Shaping a minibinder against a bacterial PTS EIIB domain

A surface that mixes greasy side chains with charged ones poses a chemical problem: a binder must cover the hydrophobic parts without stranding polar groups away from water. The target here, a bacterial PTS EIIB type-4 domain-containing protein, offered such a site, spread over helices, strands and loops. Nothing was measured in a laboratory: structures were predicted, and each effect was judged from how the model rated the interface.

Target sequence: MILLLRVDHRLLHGQVAFSWIQNLGADCILIANDSVVNDELRKTTMKLAKPQEVKLVIKNIEDSIQALKSGVTDKYKLFIVVESVEDAYKIAKEVDEIKQINLGGLKARENSRNISKAVNLLEEEENLLKELQSLGIEIEIRQVANDTKVLYR

Starting 66-residue minibinder: STEEKLEVIEQILEYGRVNMGFDDAELREMGERAYRYFFLGEKVPIENFDGDDAEDDEEERRRLLQ

Co-folded model of the target and the binder:
């Protein structure tokens, strides 16, 4: 069961990530990312950072989509984290179960628009989010699990 | 070697601080976990959804330590 798909440019971010895992009651984390799968330092850092009782799976975007569509993930209370809006879009377009996306953290970049304290979006990222909304997907903004949910508009 | 392991641990902690935003308390816990992983051989798997481990900890340690 997919509990949440979160966008966070830092992927796993300190106590924020642990708060989300605990609040969701997740037993499994999927890091869906095309670069981490080949980065031994990032992978080792992530596995040393996670709660011991939580399963960590790291896959590229395509393999993540295939796993989610296959049903092999159905037995888990699954928390999915991606680093970008584009990666969230790729997954959500293929995986019908995803009805909600959390915008947790996206750094300021040239020509980005500040949406909240932690979230900055490029025009092309906003276009992708609007397309997802037109498909009935709710886009919410919360950095930490205890924050009041704010809908992207 | 001991020195190589300590250098990798320092890199992991710096990555956690700079790229993942970990605070001092989190970094201290990571340092203890990293010590157990590299010096005591504690298993900390990255897994697959079907129950098999995705990577061998000993091979990962070797790749990091060269």
């Amino acid at each position: 069961m997919i509990l949440l798909l979160r966008v966070d440019h830092r992927l796993l971010h300190g106590q924020v990530a642990f708060s989300w895992i605990q609040n969701l009651g997740a037993d499994c984390i999927l890091i869906a990312n095309d670069s981490v799968v080949n980065d031994e330092l990032r992978k080792t850092t992530m596995k040393l950072a996670k709660p011991q009782e939580v399963k960590l799976v790291i896959k590229n975007i395509e393999d993540s989509i295939q796993a989610l569509k296959s049903g092999v993930t159905d037995k888990y209370k699954l928390f999915i984290v991606v680093e970008s809006v584009e990666d969230a879009y790729k997954i959500a377009k293929e995986v019908d179960e995803i009805k909600q996306i959390n915008l947790g953290g996206l750094k300021a970049r040239e020509n980005s628009r500040n949406i909240s304290k932690a979230v900055n979006l490029l025009e092309e990222e906003e276009n992708l989010l609007k397309e997802l909304q037109s498909l009935g997907i709710e886009i919410e903004i919360r950095q930490v699990a205890n924050d009041t949910k704010v809908l992207y508009r | 070697s001991t020195e190589e392991k300590l250098e990798v641990i320092e890199q992991i902690l710096e990555y956690g601080r700079v790229n993942m935003g970990f605070d001092d308390a989190e970094l201290r816990e990571m340092g203890e976990r990293a010590y157990r992983y590299f010096f005591l051989g504690e298993k900390v798997p990255i897994e697959n959804f079907d129950g098999d481990d995705a990577e061998d900890d000993e091979e990962e340690r070797r790749r990091l330590l060269q």

Each variant was made from, and compared with, the best design so far, called the template.

The first variant changed isoleucine 46 to glutamine, asparagine 48 to leucine and phenylalanine 49 to valine. Its predicted binding strength was lower than the template's. In this binder loop, Phe49 had nestled among target residues including Cys28, Val57, Val72 and Tyr76, whereas valine reached only the target's Lys59. Gln46 also gave up isoleucine's packing against target Lys43, Lys47 and Ile58. Lost hydrophobic burial was a likely cause, though no single replacement could be blamed.

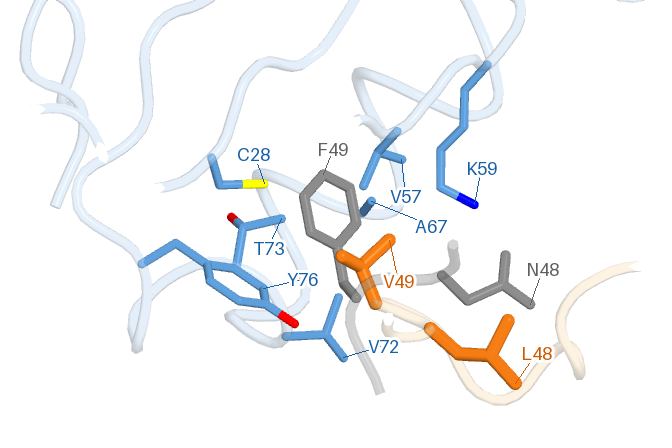
Phenylalanine 49 to valine and asparagine 48 to leucine, with old side chains gray, new ones orange, and target residues including Val57, Lys59 and Tyr76 blue. The close-ups each come from a single predicted structure, whose polar contacts are dashed; the text goes by what most predictions agree on, which may be fewer bonds.

Swapped into the template together, isoleucine 46 to valine, phenylalanine 49 to isoleucine and glutamate 60 to aspartate impaired modelled binding. Ile49 occupied part of the phenylalanine's pocket but missed the target's Cys28, Leu30, Ala67 and Leu78. Val46 retained only target Lys47, while Asp60, in the third helix, kept a salt bridge to that lysine but lost the hydrogen bond to target Thr44. Keeping the chemical class while reducing size was apparently not enough.

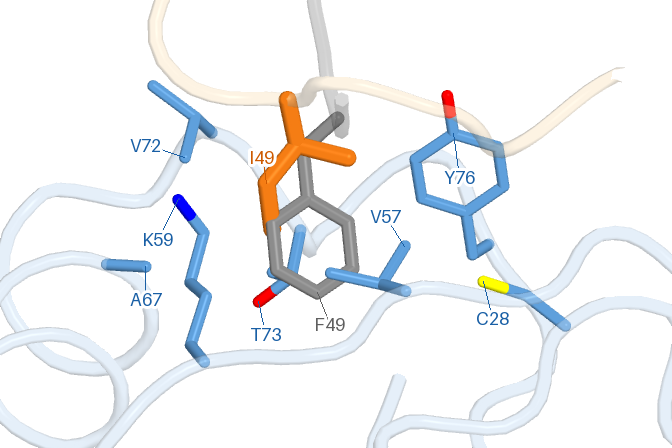
Phenylalanine 49 to isoleucine, with target residues including Cys28, Val57, Val72 and Tyr76.

Carrying phenylalanine 22 to alanine, the binder formed a predicted interaction that roughly matched the template's. The ring, in the loop after the first helix, had rested on the target's Gly14 and Ala49. Alanine made no lasting contact, suggesting that this packing was dispensable.

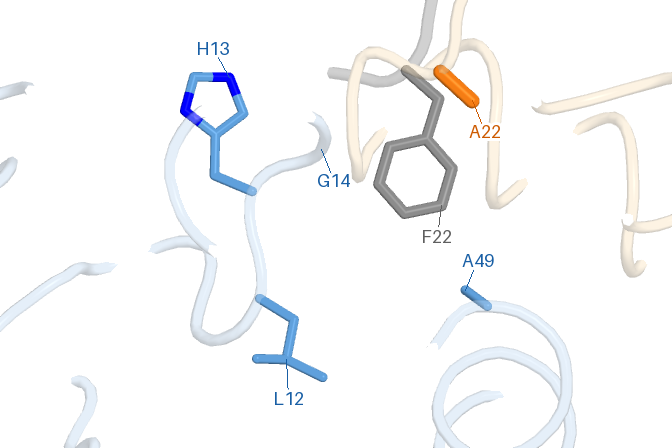
Phenylalanine 22 to alanine, with target Leu12, His13, Gly14 and Ala49.

Relative to the template, phenylalanine 49 to asparagine was predicted to disfavor complex formation. The small polar amide made none of the pocket contacts, and the binder's Tyr37 also lost its hold on target Lys47. This single replacement showed that position 49 mattered in its own right, probably because a buried ring anchored the loop.

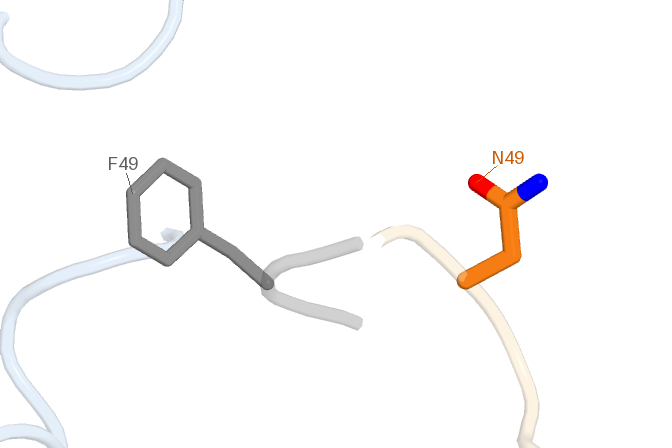
Phenylalanine 49 to asparagine, with the old binder laid onto the new pose and no target residue near enough to draw.

Changing tyrosine 15 to aspartate, in the first helix, was about neutral for computed binding. Tyrosine had lain across the target's Leu41, Arg42 and Thr45 and hydrogen-bonded to the arginine. Aspartate bonded to Thr45 instead, and the backbone of binder Val18 gained a hydrogen bond to target Arg10, perhaps offsetting the loss.

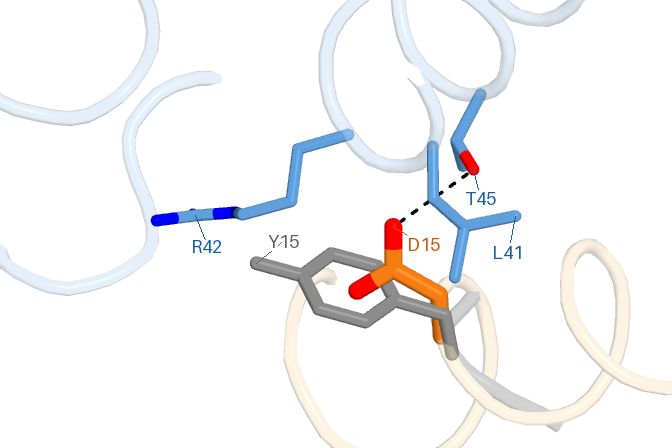
Tyrosine 15 to aspartate, with target Leu41, Arg42 and Thr45.

The phenylalanine 22 to glutamine variant and the template were expected to bind about equally. Glutamine only grazed the target's Ala49 and left Gly14 behind, again suggesting that the ring contributed little.

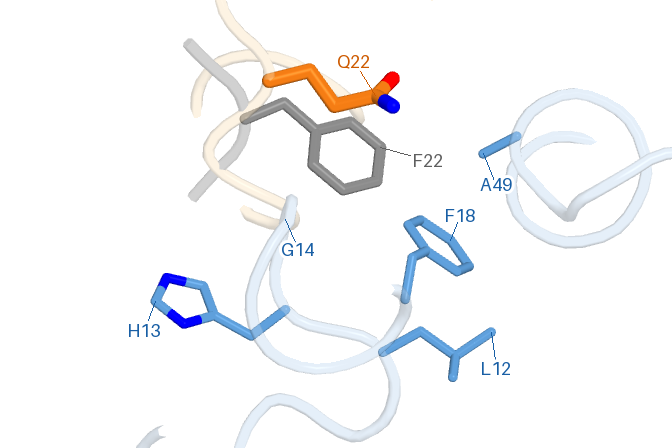
Phenylalanine 22 to glutamine, with target residues including Gly14, Phe18 and Ala49.

For phenylalanine 22 to threonine, predicted binding strength was lower than for the template. Threonine had no stable target contact, but neither had alanine, so lost packing did not explain the difference. Its branching next to the backbone may have suited this loop poorly.

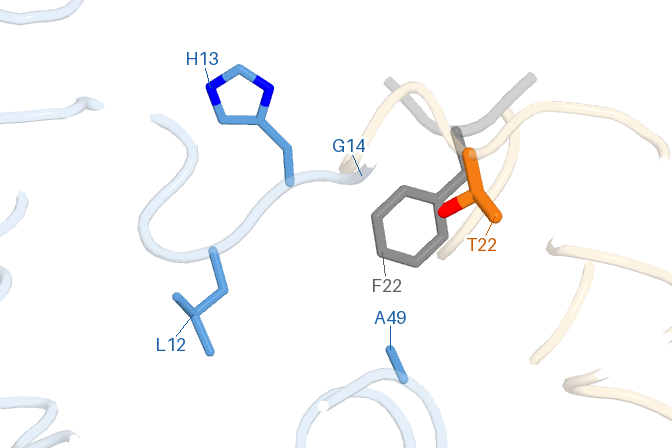
Phenylalanine 22 to threonine, with target Leu12, His13, Gly14 and Ala49.

Placed in the template's second helix, methionine 30 to leucine boosted modelled binding. Methionine had merely brushed the target's Thr45 and Ala49, whereas leucine settled against its Leu48 and Ala49. The compact, less flexible side chain probably fitted this hydrophobic patch better, even though binder Ile12 and Met20 each lost some packing. This variant became the template.

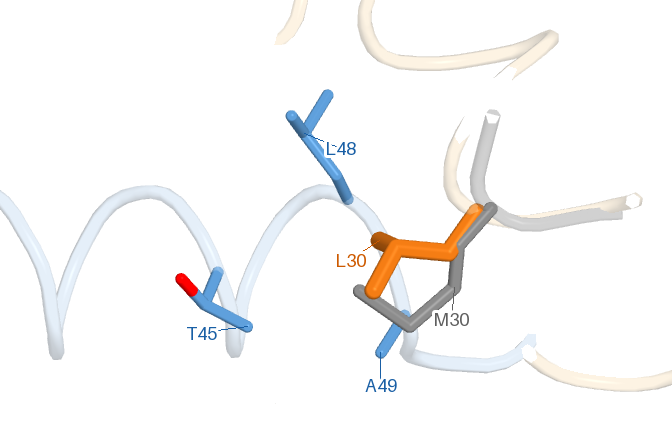
Methionine 30 to leucine, with target Thr45, Leu48 and Ala49.

With leucine 30 to phenylalanine, the binder's predicted interaction was far weaker than the template's. The ring kept the target's Leu48 and Ala49 and added Thr45, but binder Glu26 lost its packing on target Gly14 and its hydrogen bond to the backbone of target Gln15. The extra bulk may have displaced the neighboring interface, so touching more residues need not mean fitting better.

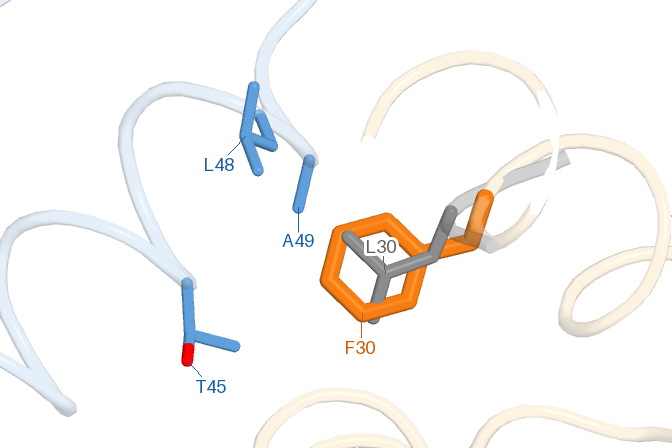
Leucine 30 to phenylalanine, with target Thr45, Leu48 and Ala49.

Relative to the template, glutamate 4 to lysine, isoleucine 46 to leucine and aspartate 53 to valine together favored complex formation in the prediction. Leu46 kept isoleucine's partners and added target Leu56. Binder Glu47 gained a salt bridge to target Lys55 while losing its backbone bond to Leu56. Positions 4 and 53 had no persistent target contact before or after, although reducing the binder's negative charge could also have mattered. The credit could not be divided, and all three replacements passed into the template.

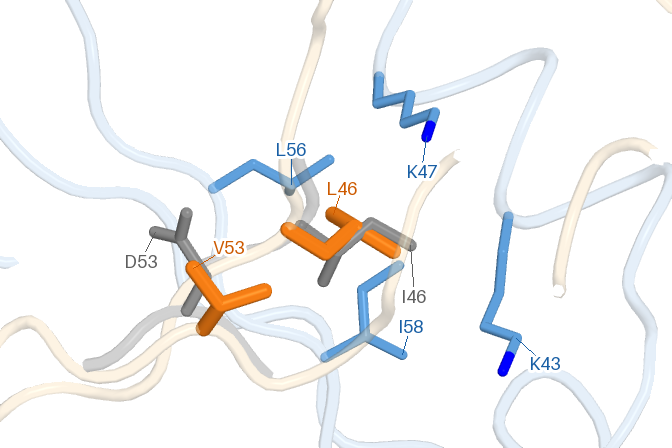
Isoleucine 46 to leucine and aspartate 53 to valine, with target Lys43, Lys47, Leu56 and Ile58.

Combining valine 44 to aspartate, leucine 46 to phenylalanine and asparagine 48 to glutamate hurt predicted binding severely. Val44 had packed against the target's Lys47 and Leu48; aspartate instead paired with its Lys50. Phe46 left leucine's seat for target Lys55, to which Glu48 kept a backbone hydrogen bond. Further salt bridges appeared along the loop, but apparently could not repay the lost packing.

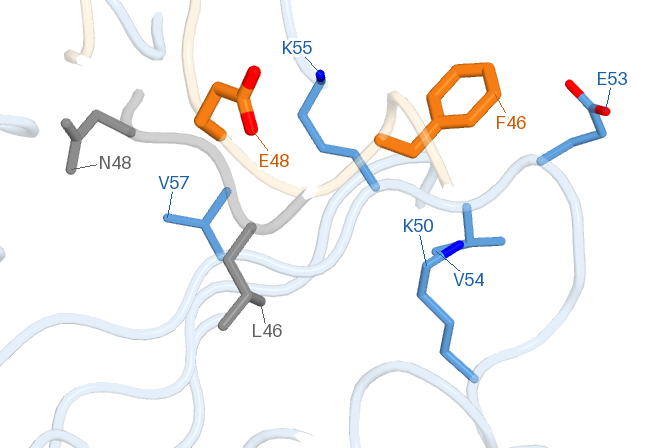
Leucine 46 to phenylalanine and asparagine 48 to glutamate, with the old binder laid onto the new pose near target residues including Lys50, Lys55 and Val57.

A variant with leucine 30 to phenylalanine, tyrosine 37 to phenylalanine and leucine 64 to tyrosine was expected to bind more weakly than the template. Lacking the hydroxyl, Phe37 in the second helix lost the hydrogen bond to target Lys47. Tyr64 in the third helix added hydrogen bonds to the target's Thr44 and the backbone of its Glu40 and Leu41, where leucine had only packed. Phe30, already unfavorable alone, was a plausible cause, but the other effects remained unresolved.

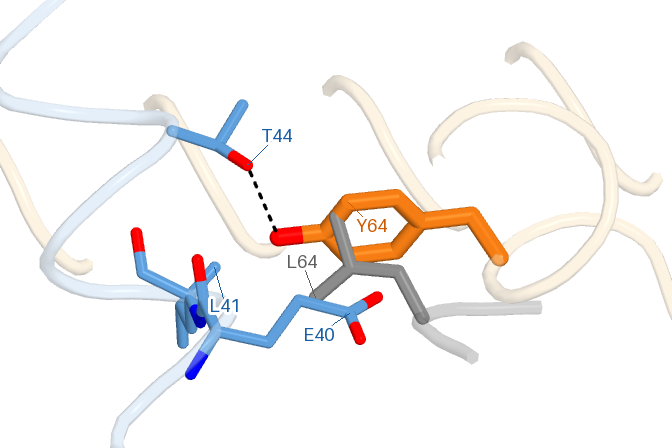
Leucine 64 to tyrosine, with target Glu40, Leu41 and Thr44.

For glutamate 47 to tyrosine, computed binding strength was about level with the template. Tyrosine gave up the salt bridge to target Lys55 but still leaned on it, and the backbone hydrogen bond to target Leu56 returned. The exchange seemed roughly even.

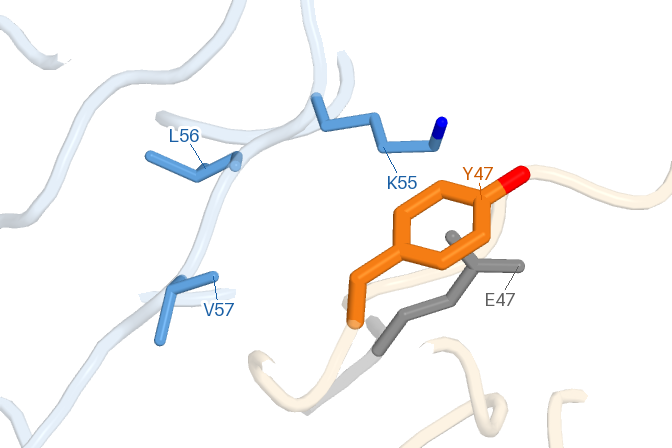
Glutamate 47 to tyrosine, with target Lys55, Leu56 and Val57.

Introduced together, methionine 20 to histidine, phenylalanine 22 to tryptophan and leucine 30 to tyrosine impaired predicted binding. Met20, in the first helix, had touched target Leu12 and shared a backbone hydrogen bond with Gly14; histidine engaged the target's Arg10 and His13 instead. Trp22 lay on target Thr45 and Ala49, while Tyr30 lost target Leu48. These bulky rings may have crowded the region.

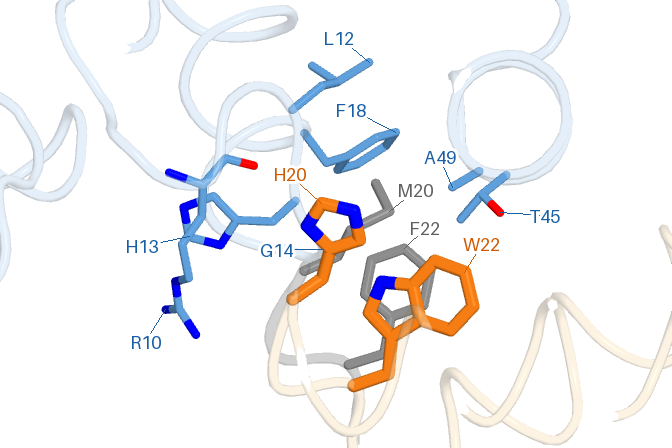
Methionine 20 to histidine and phenylalanine 22 to tryptophan, with target residues including Arg10, His13, Thr45 and Ala49.

Carrying glycine 21 to threonine, glutamate 26 to serine and tyrosine 37 to glutamine, the binder formed a weaker modelled interaction than the template did. Thr21 gained contacts with the target's Arg10 and His13. However, the short Ser26 lost glutamate's hydrogen bonds to target Gln15, and Gln37 scarcely reached target Thr44, Lys47 and Leu48. The losses along the second helix probably outweighed the gain in the loop.

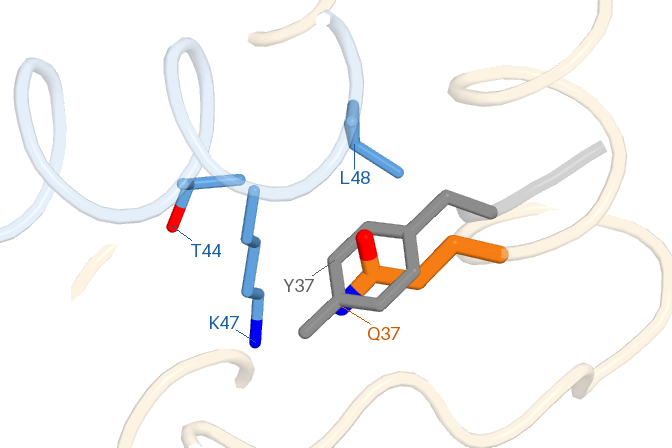
Tyrosine 37 to glutamine, with target Thr44, Lys47 and Leu48.

Serine 1 to methionine left predicted complex formation essentially unaffected. Neither residue, at the binder's amino terminus, held any contact with the target, and the template was retained.

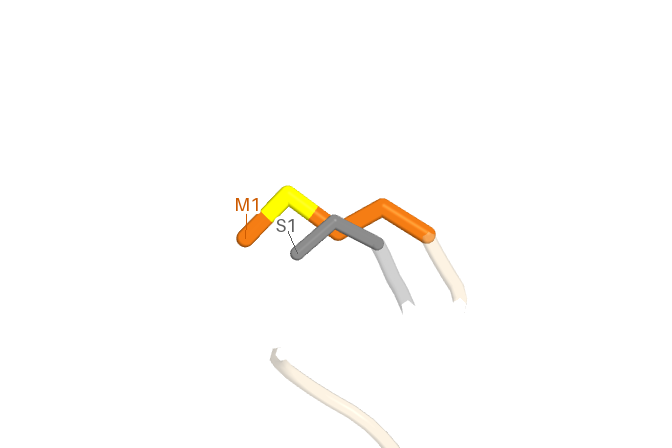
Serine 1 to methionine, with no target residue near enough to draw.

The best design overall carried glutamate 4 to lysine, methionine 30 to leucine, isoleucine 46 to leucine and aspartate 53 to valine. Its predicted binding ranked far above the starting design's, and its interface was modelled with confidence.

Final sequence: STEKKLEVIEQILEYGRVNMGFDDAELRELGERAYRYFFLGEKVPLENFDGDVAEDDEEERRRLLQ

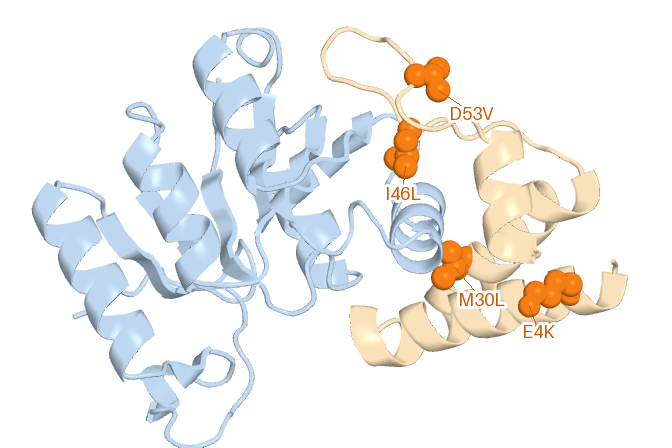
The final complex, with the target pale blue, the binder pale orange and side chains that differ from the start as orange spheres.

The predictions favored hydrophobic side chains sized to their sites. The clearest cases were binder Phe49, an aromatic ring filling the pocket around target Val57 and Tyr76, and binder Leu30, a medium aliphatic group against target Leu48 and Ala49. Evidence from combined replacements also supported the binder's Val44 and Leu46 beside target Lys47, its Tyr37 both packing on and bonding to that lysine, and its Glu26 reaching target Gln15.

Binder positions 1, 15 and 47 tolerated the replacements tried, and position 22 accepted alanine or glutamine but not threonine. The predictions argued against smaller or polar residues at 49, aromatic rings at 30, and trading the loop's close hydrophobic fit for extra salt bridges.